# A nanobody against a gammaproteobacterial heme-binding protein

A leucine at the very end of the target chain marks one edge of this largely helical site on a heme-binding protein from Gammaproteobacteria. All structures and changes in binding described here are computed rather than measured.

Target sequence: MLNQKIVQQLVYSALDIAGHNNQAIAVSVCDTHGELLAFSRMDNVSVQAGLLAQNKAYTSARDRQPSGNLGAWARETGKDLSYWTDSKITGFKGGVPIQRRGQVIGAIGISGLSEDDDEALAEKVIQLVL

Starting nanobody: EVQLVESGGGLVKPGGSLRLSCAASGFRLRYNIMAWFRQAPGKEREFVSAIKLIEEPQYADSVKGRFTISRDNAKNSLYLQMNSLRAEDTAVYYCAAVDVIGLSGTKYYWGQGTLVTVSS

Computed backbone of the complex, before any changes:
């Protein structure tokens, strides 16, 4: 289960790595239901990037998969994300479920970099902390 | 350029102790999973111990209770305290950094190794 100590370390590690690399991000962590546990937006990161980070985490928790998979699904099928009937769902990469023993225990979402880099940083932070 | 340099190996009698060090340069320890591996002559490299940021360190069954992994982020250094050494602990010990490079990708960085010999 995600506890506050783990949640705080996930956020801190994402910010620390991004800052060290002269990058600016927003990072969000949520529980298995997509309810916000922690959020931080670095200086000079847009409000929209902050919203996207939250929605990426939300999407990954609710659908139990990386948020980018939903974008890939839409491209492959010709459908769009409105089929999920939830306006918070996003298909951008950067949301990654946090798993323990094959169970999704929450999710992290990162915005501010390229889609690939957002996703890679999210996975790196999960594996480094947990 | 990422570099890992081990030190502290040597000859020790059974039951003795050694402390291995690994100095890292070109990256920060706290951004990587850090690990020790060892390789006895003629055998495959085997896992000894790993440390993450929060989770308890992991140990191979053969070394649990005798070895302790630790790190000092300020000195950018990883350590392995080895107590109650046995002849079967004789090996070249390697420091490794494990970098996660995507949803399923990892990359290992290895040191040159330091020899530990346990004999009467």
């Amino acid at each position: 289960m995600l506890n506050q100590k783990i949640v705080q370390q996930l956020v801190y590690s994402a910010l620390d790595i991004a800052g060290h690399n002269n990058q600016a991000i927003a990072v969000s962590v949520c529980d298995t239901h997509g309810e916000l546990l922690a959020f931080s937006r670095m200086d000079n990161v847009s409000v929209q990037a902050g919203l996207l980070a939250q929605n990426k985490a939300y999407t990954s928790a609710r659908d139990r998969q990386p948020s980018g998979n939903l974008g890939a699904w839409a491209r492959e099928t010709g459908k769009d994300l409105s089929y999920w009937t939830d306006s918070k769902i996003t298909g951008f990469k950067g949301g990654v479920p946090i798993q323990r023993r094959g169970q999704v225990i929450g999710a992290i979402g990162i915005s501010g970099l390229s889609e690939d880099d957002d996703e890679a940083l999210a996975e790196k932070v999960i594996q480094l902390v947990l | 350029e990422v570099q890992l340099v081990e030190s502290g190996g040597g000859l020790v009698k059974p039951g003795g102790s050694l402390r291995l060090s690994c100095a890292a340069s070109g990256f920060r320890l706290r951004y990587n999973i850090m690990a020790w591996f060892r390789q006895a002559p003629g055998k495959e490299r085997e896992f000894v111990s790993a440390i993450k940021l929060i989770e308890e360190p992991q140990y191979a069954d053969s070394v649990k209770g005798r070895f302790t992994i630790s790190r000092d982020n300020a000195k950018n250094s990883l350590y392995l305290q080895m107590n109650s050494l046995r002849a079967e602990d004789t090996a070249v010990y390697y420091c490794a950094a494990v970098d996660v490079i995507g949803l399923s990708g990892t990359k290992y960085y290895w040191g040159q190794g330091t020899l530990v010999t346990v004999s009467s």

Numbering is sequential along each chain, with no antibody scheme. Initially, the nanobody's CDR1 loop meets target Asp16, Ile17 and His20, CDR2 lies along the target's C-terminus, and CDR3 covers target Glu123 and Lys124. Each step makes substitutions in the reference, the best nanobody so far, and is compared with it.

## CDR1 at target Asp16

The first step is Tyr31→His, and predicted affinity is higher. Like tyrosine, histidine packs against target Asp16, Ile17 and His20 and hydrogen-bonds to the Asp16 side chain, though the bond to that residue's backbone is gone. The smaller ring may fit more easily. Binder Ile54 also reaches target Ile6, and this design becomes the reference.

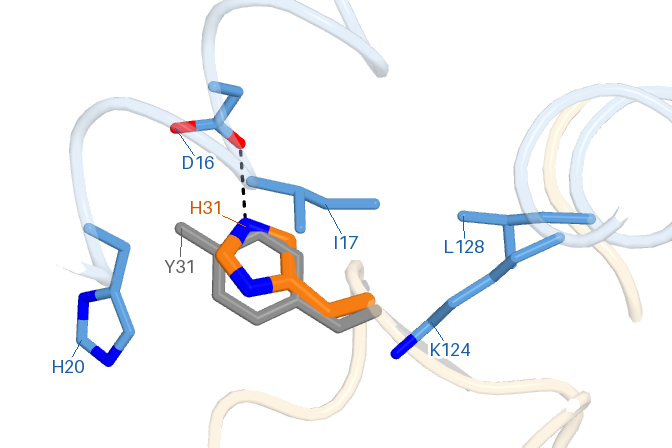
Tyr31→His (old side chain gray, new orange) beside target Asp16, Ile17 and His20 (blue). Each close-up shows one of several predicted models, with close polar atoms joined by dashes; the description keeps to bonds found in a majority of the models.

## The loops around the C-terminal helix

Leu53→Ser/Leu103→Phe is computed to be unfavorable and is dropped. Serine trades packing on target Gln9 for a hydrogen bond, while phenylalanine keeps leucine's target neighbors, Pro66, Val96, Glu119 and Glu123. Less nonpolar surface at binder position 53 or more bulk at 103 could be responsible.

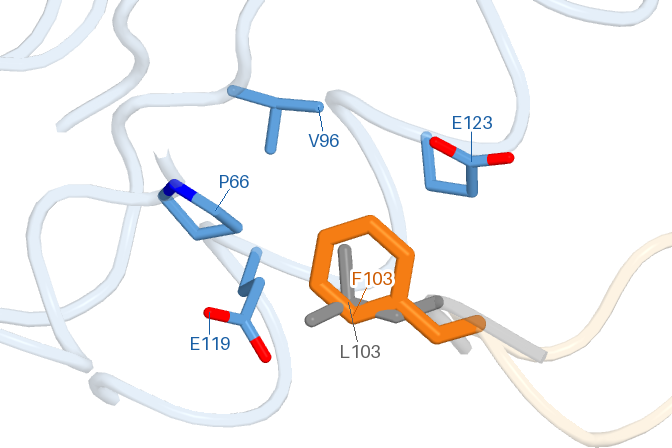
Leu103→Phe among target Pro66, Val96, Glu119 and Glu123.

Ile101→Leu/Gly102→Thr gives a large predicted loss. Both original residues only graze the target. In the variant the pose shifts, bringing Leu101 against target Ile17 and His20, while binder His31 loses target Ile17 and its backbone bond to target Lys124. The new CDR3 contacts seem to come at CDR1's expense.

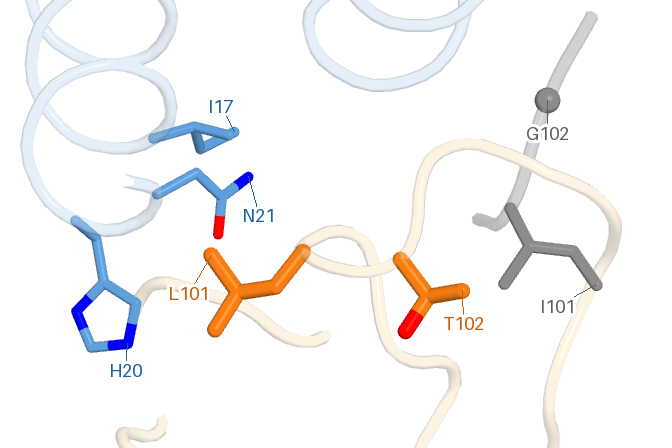
Ile101→Leu/Gly102→Thr near target Ile17, His20 and Asn21, with the old binder laid onto the new pose.

Asn32→Ile is strongly disfavored by the calculation. The asparagine hardly reaches target Lys124 and Leu128, yet the variant cannot be placed reliably on the target. Contacts do not explain this; a side chain branched at its β-carbon, close to the backbone, may distort CDR1.

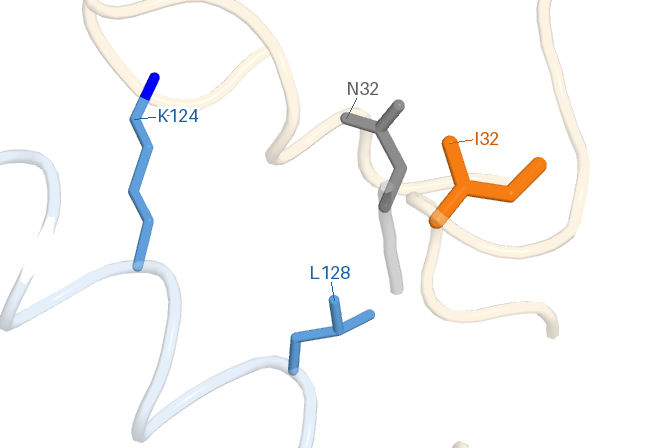
Asn32→Ile near target Lys124 and Leu128.

With Ile54→Leu/Leu103→Val, predicted affinity is lower. Leucine keeps isoleucine's partners and adds target Lys5, but the shorter valine retains only a glancing contact with target Glu123. Binder Ile33 and Val100 also lose packing, so a looser fit along the helix is a plausible cause.

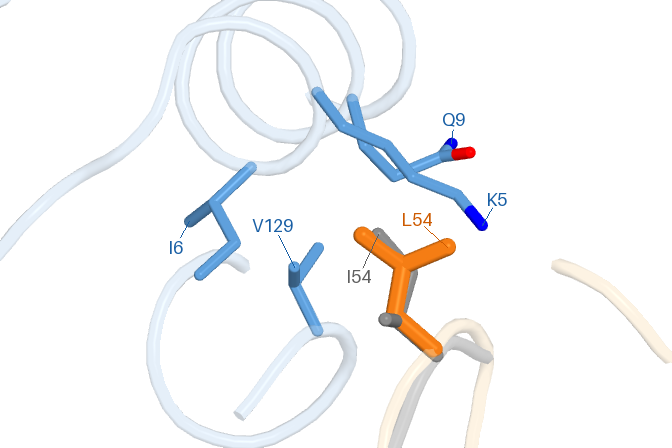
Ile54→Leu beside target Lys5, Ile6, Gln9 and Val129.

Ile101→Trp/Leu103→Phe is far less likely to bind, by the model. No dependable pose emerges, so new contacts cannot be read. Two aromatic rings may be too bulky where isoleucine skimmed target Ala120 and leucine was already packed.

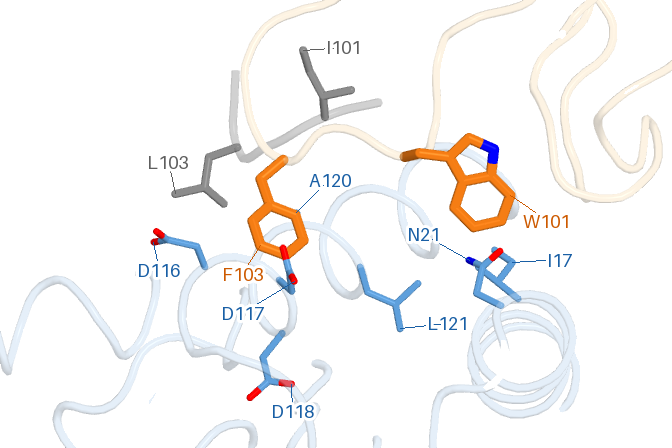
Ile101→Trp/Leu103→Phe laid onto the earlier pose, near target Ile17, Asn21, Asp117, Ala120 and Leu121.

For Ile33→Leu/Ile101→Thr, the predicted loss is large. Isoleucine's packing on target Gln127 fades to a light touch with Leu33, and threonine stays marginal at target Ala120. Binder Val100 and Leu103 lose packing too, which new CDR2 backbone bonds to target Val129 apparently cannot offset.

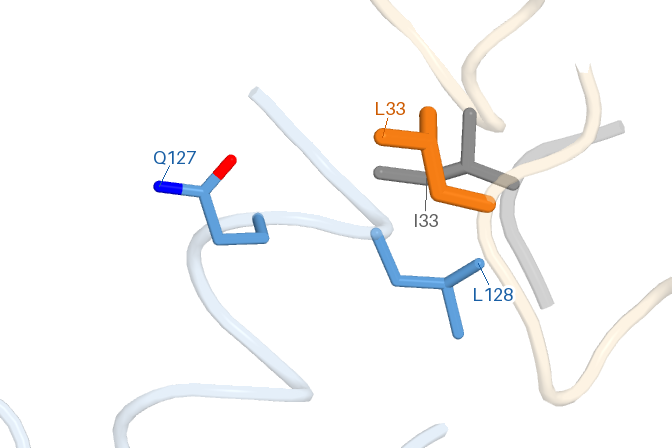
Ile33→Leu beside target Gln127 and Leu128.

Ile33→Phe/Leu103→Phe is computed to be highly unfavorable. Both rings keep their predecessors' partners, and binder Phe33 adds target Leu128, so the contacts offer no explanation, although crowding is possible. The reference still carries only Tyr31→His.

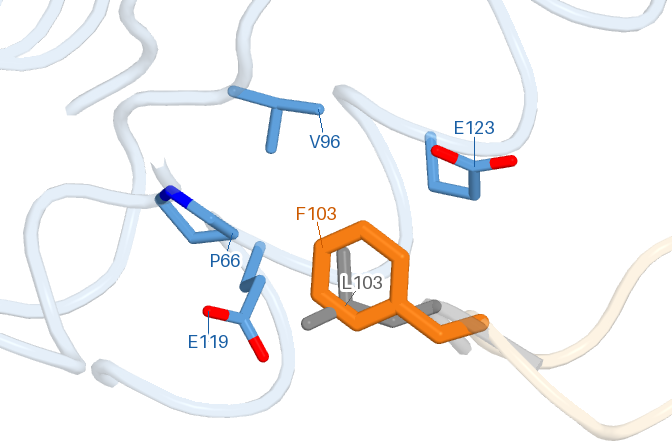
Leu103→Phe with target Pro66, Val96, Glu119 and Glu123.

## The rim near target Gln127 and Leu128

Asn32→Phe/Thr106→Lys brings a predicted gain, and both substitutions are carried forward. Phenylalanine only brushes target Leu128, much as asparagine did, and lysine just reaches target Gln127, where threonine had no steady partner. The benefit may be indirect: binder Arg28 gains a salt bridge to target Asp16, and binder Ile54 and Glu55 form backbone hydrogen bonds with target Val129.

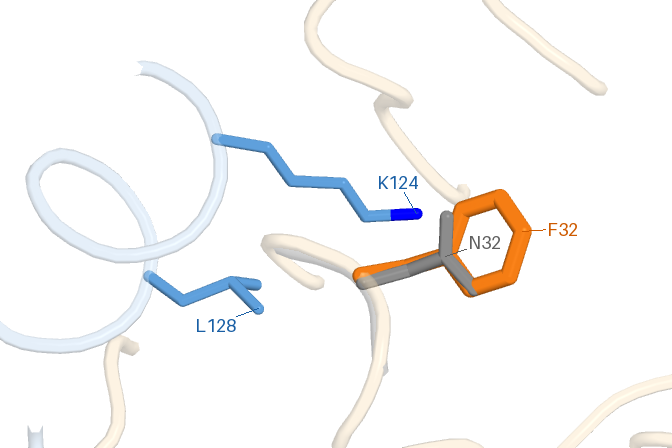
Asn32→Phe near target Lys124 and Leu128.

Predicted affinity is much lower after Phe32→Val/Lys52→Asp, and the variant has no trustworthy pose. The lysine had hydrogen-bonded to the backbone of target Gln127 and Leu130. Aspartate cannot donate those bonds and may be repelled by the target's terminal carboxylate. Valine also puts β-branching back at binder position 32, so either substitution could be at fault.

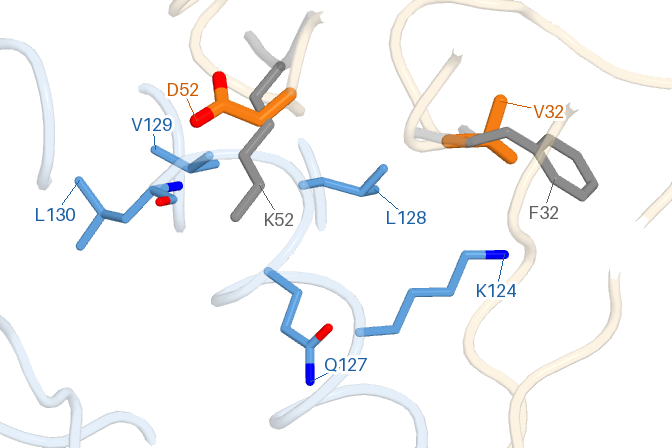
Phe32→Val/Lys52→Asp laid onto the earlier pose, near target Lys124 and Gln127 through Leu130.

## The N-terminal helix and the edges of the site

Arg28→Pro/Ile54→Val leaves predicted affinity about the same, and the reference stands. Proline gives up the salt bridge to target Asp16 but still rests on target His20. Valine loses target Lys5 while holding target Gln9 and Val129, backbone bond included. The lost contacts appear dispensable.

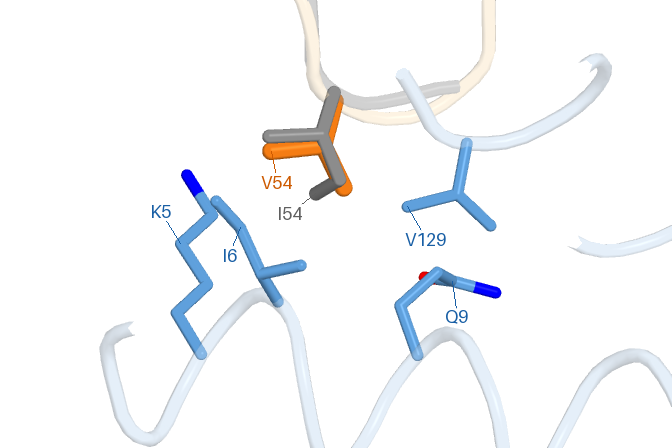
Ile54→Val beside target Lys5, Ile6, Gln9 and Val129.

Ser104→Tyr is neutral in the calculation and is not kept. Neither side chain makes lasting contact with the target, which probably explains the indifference to size.

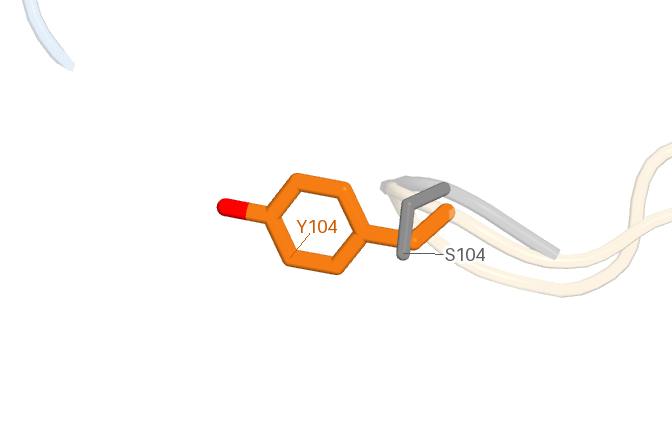
Ser104→Tyr, with no target residue close enough to draw.

The step Arg30→Lys/Phe32→Ser is disfavored by the calculation. Lysine preserves the salt bridge to target Asp16, and serine, like phenylalanine, grazes target Leu128. However, backbone hydrogen bonds disappear between binder His31 and target Lys124, and between CDR2 and target Val129. The original pair may help hold the loops in position.

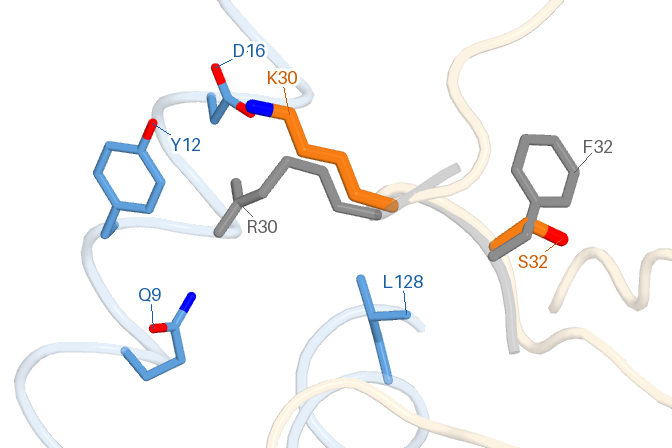
Arg30→Lys/Phe32→Ser near target Gln9, Tyr12, Asp16 and Leu128.

Arg28→Thr/Ile54→Asn makes the nanobody less likely to bind, by the model. Threonine hydrogen-bonds to target His20 in place of arginine's packing and salt bridge. Asparagine scarcely touches target Gln9 and Val129, and the CDR2 backbone bonds to Val129 vanish. Since valine was tolerated at binder position 54, this patch probably needs a nonpolar side chain.

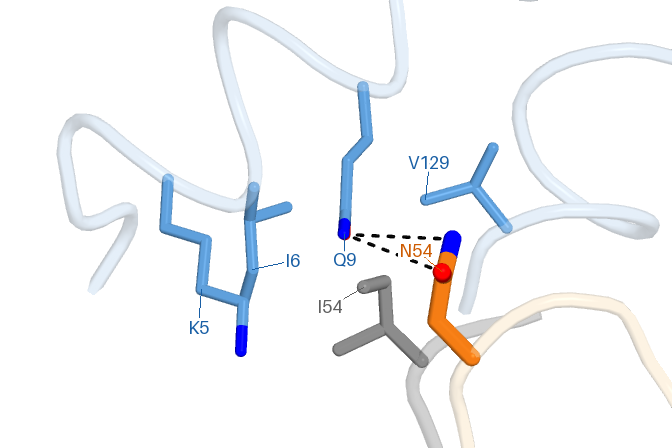
Ile54→Asn beside target Lys5, Ile6, Gln9 and Val129.

Arg28→Leu/Asp99→Glu produces no clear predicted change and is set aside. Leucine keeps the packing on target His20 without arginine's salt bridge, and glutamate pairs with target Lys124 as aspartate did. Charge seems to matter more than length at binder position 99.

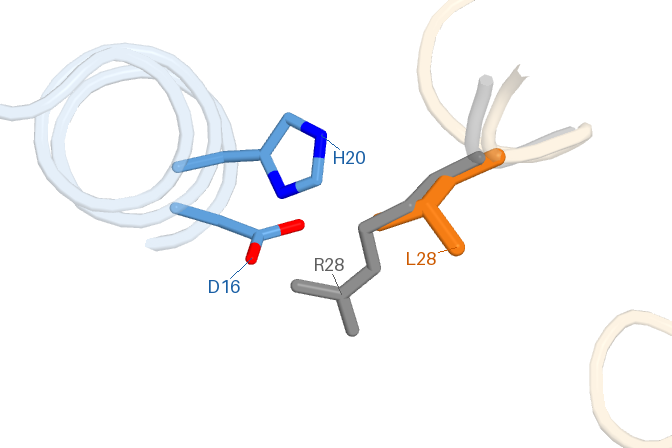
Arg28→Leu beside target Asp16 and His20.

With Arg30→Met/His31→Phe, computed affinity stays level and the reference is unchanged. The salt bridge and hydrogen bond from these positions to target Asp16 are lost, but phenylalanine still lies against target Asp16, Ile17 and His20. Ring packing may suffice, perhaps because binder Arg28 still pairs with the aspartate.

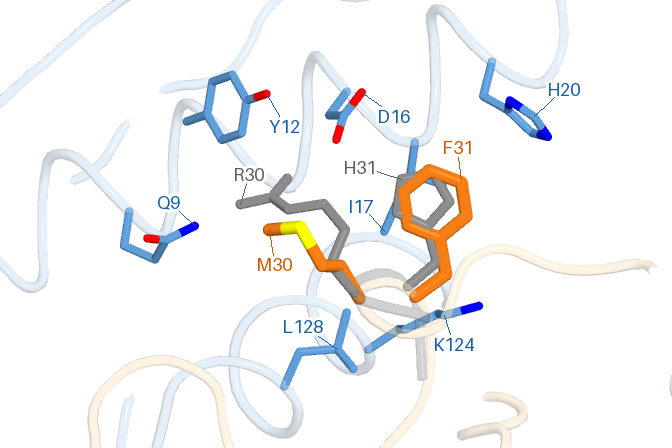
Arg30→Met/His31→Phe near target Tyr12, Asp16, Ile17, His20 and Leu128.

Arg28→Pro/Leu103→Lys is favored by the calculation and is kept. Proline holds target His20 and again forgoes the salt bridge. Lysine leaves target Pro66, Val96 and Glu119, stays against target Glu123 and adds a backbone hydrogen bond to target Gln127, which binder Lys106 now also bonds. A positive charge may suit this acidic neighborhood, and proline may stiffen CDR1, but neither substitution is tested alone.

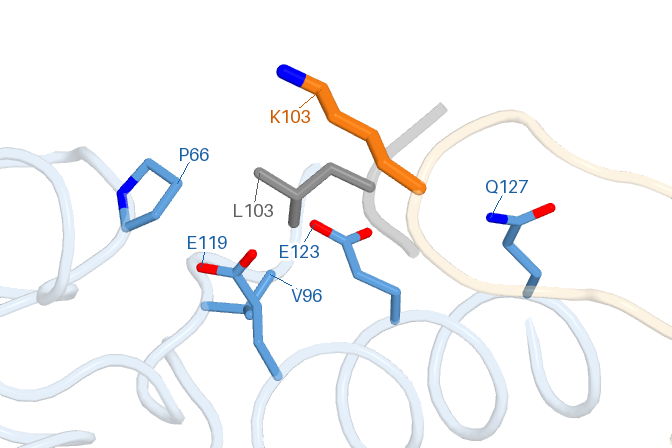
Leu103→Lys with target Pro66, Val96, Glu119, Glu123 and Gln127.

## The whole interface

The best design overall carries Arg28→Pro/Tyr31→His/Asn32→Phe/Leu103→Lys/Thr106→Lys, and its predicted affinity is far higher than the starting nanobody's.

Final nanobody: EVQLVESGGGLVKPGGSLRLSCAASGFPLRHFIMAWFRQAPGKEREFVSAIKLIEEPQYADSVKGRFTISRDNAKNSLYLQMNSLRAEDTAVYYCAAVDVIGKSGKKYYWGQGTLVTVSS

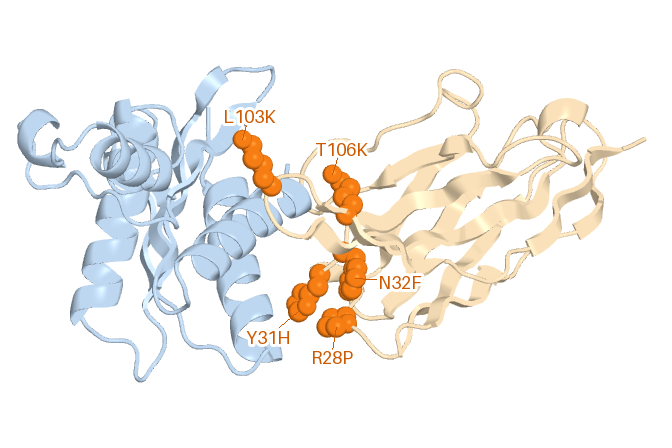
The final complex, with the target pale blue, the binder pale orange and side chains that differ from the start as orange spheres.

The predictions favor a binder that grips both terminal helices and the target's tail. Against target Asp16, Ile17 and His20, they favor a ring at binder position 31, histidine over tyrosine, with an arginine nearby for the aspartate. Binder position 28 can cover target His20 without a charge.

At the tail, the favored designs keep binder Ile33 and aliphatic residues at 53 and 54 against target Gln127 through Val129. Binder Lys52 donates hydrogen bonds to the target backbone, and binder Glu55 pairs with target Arg100. In CDR3, an acid at 99 meets target Lys124, Val100 packs alongside, and lysines at 103 and 106 lie by target Gln127.

The calculations argue against β-branching at binder position 32, where phenylalanine is accommodated. They also disfavor every tested variant with aspartate at 52, a small polar residue at 53 or 54, phenylalanine or valine at 103, or a replacement for binder Ile33, Ile101 or Gly102. Those substitutions all come in pairs, so their individual costs remain uncertain.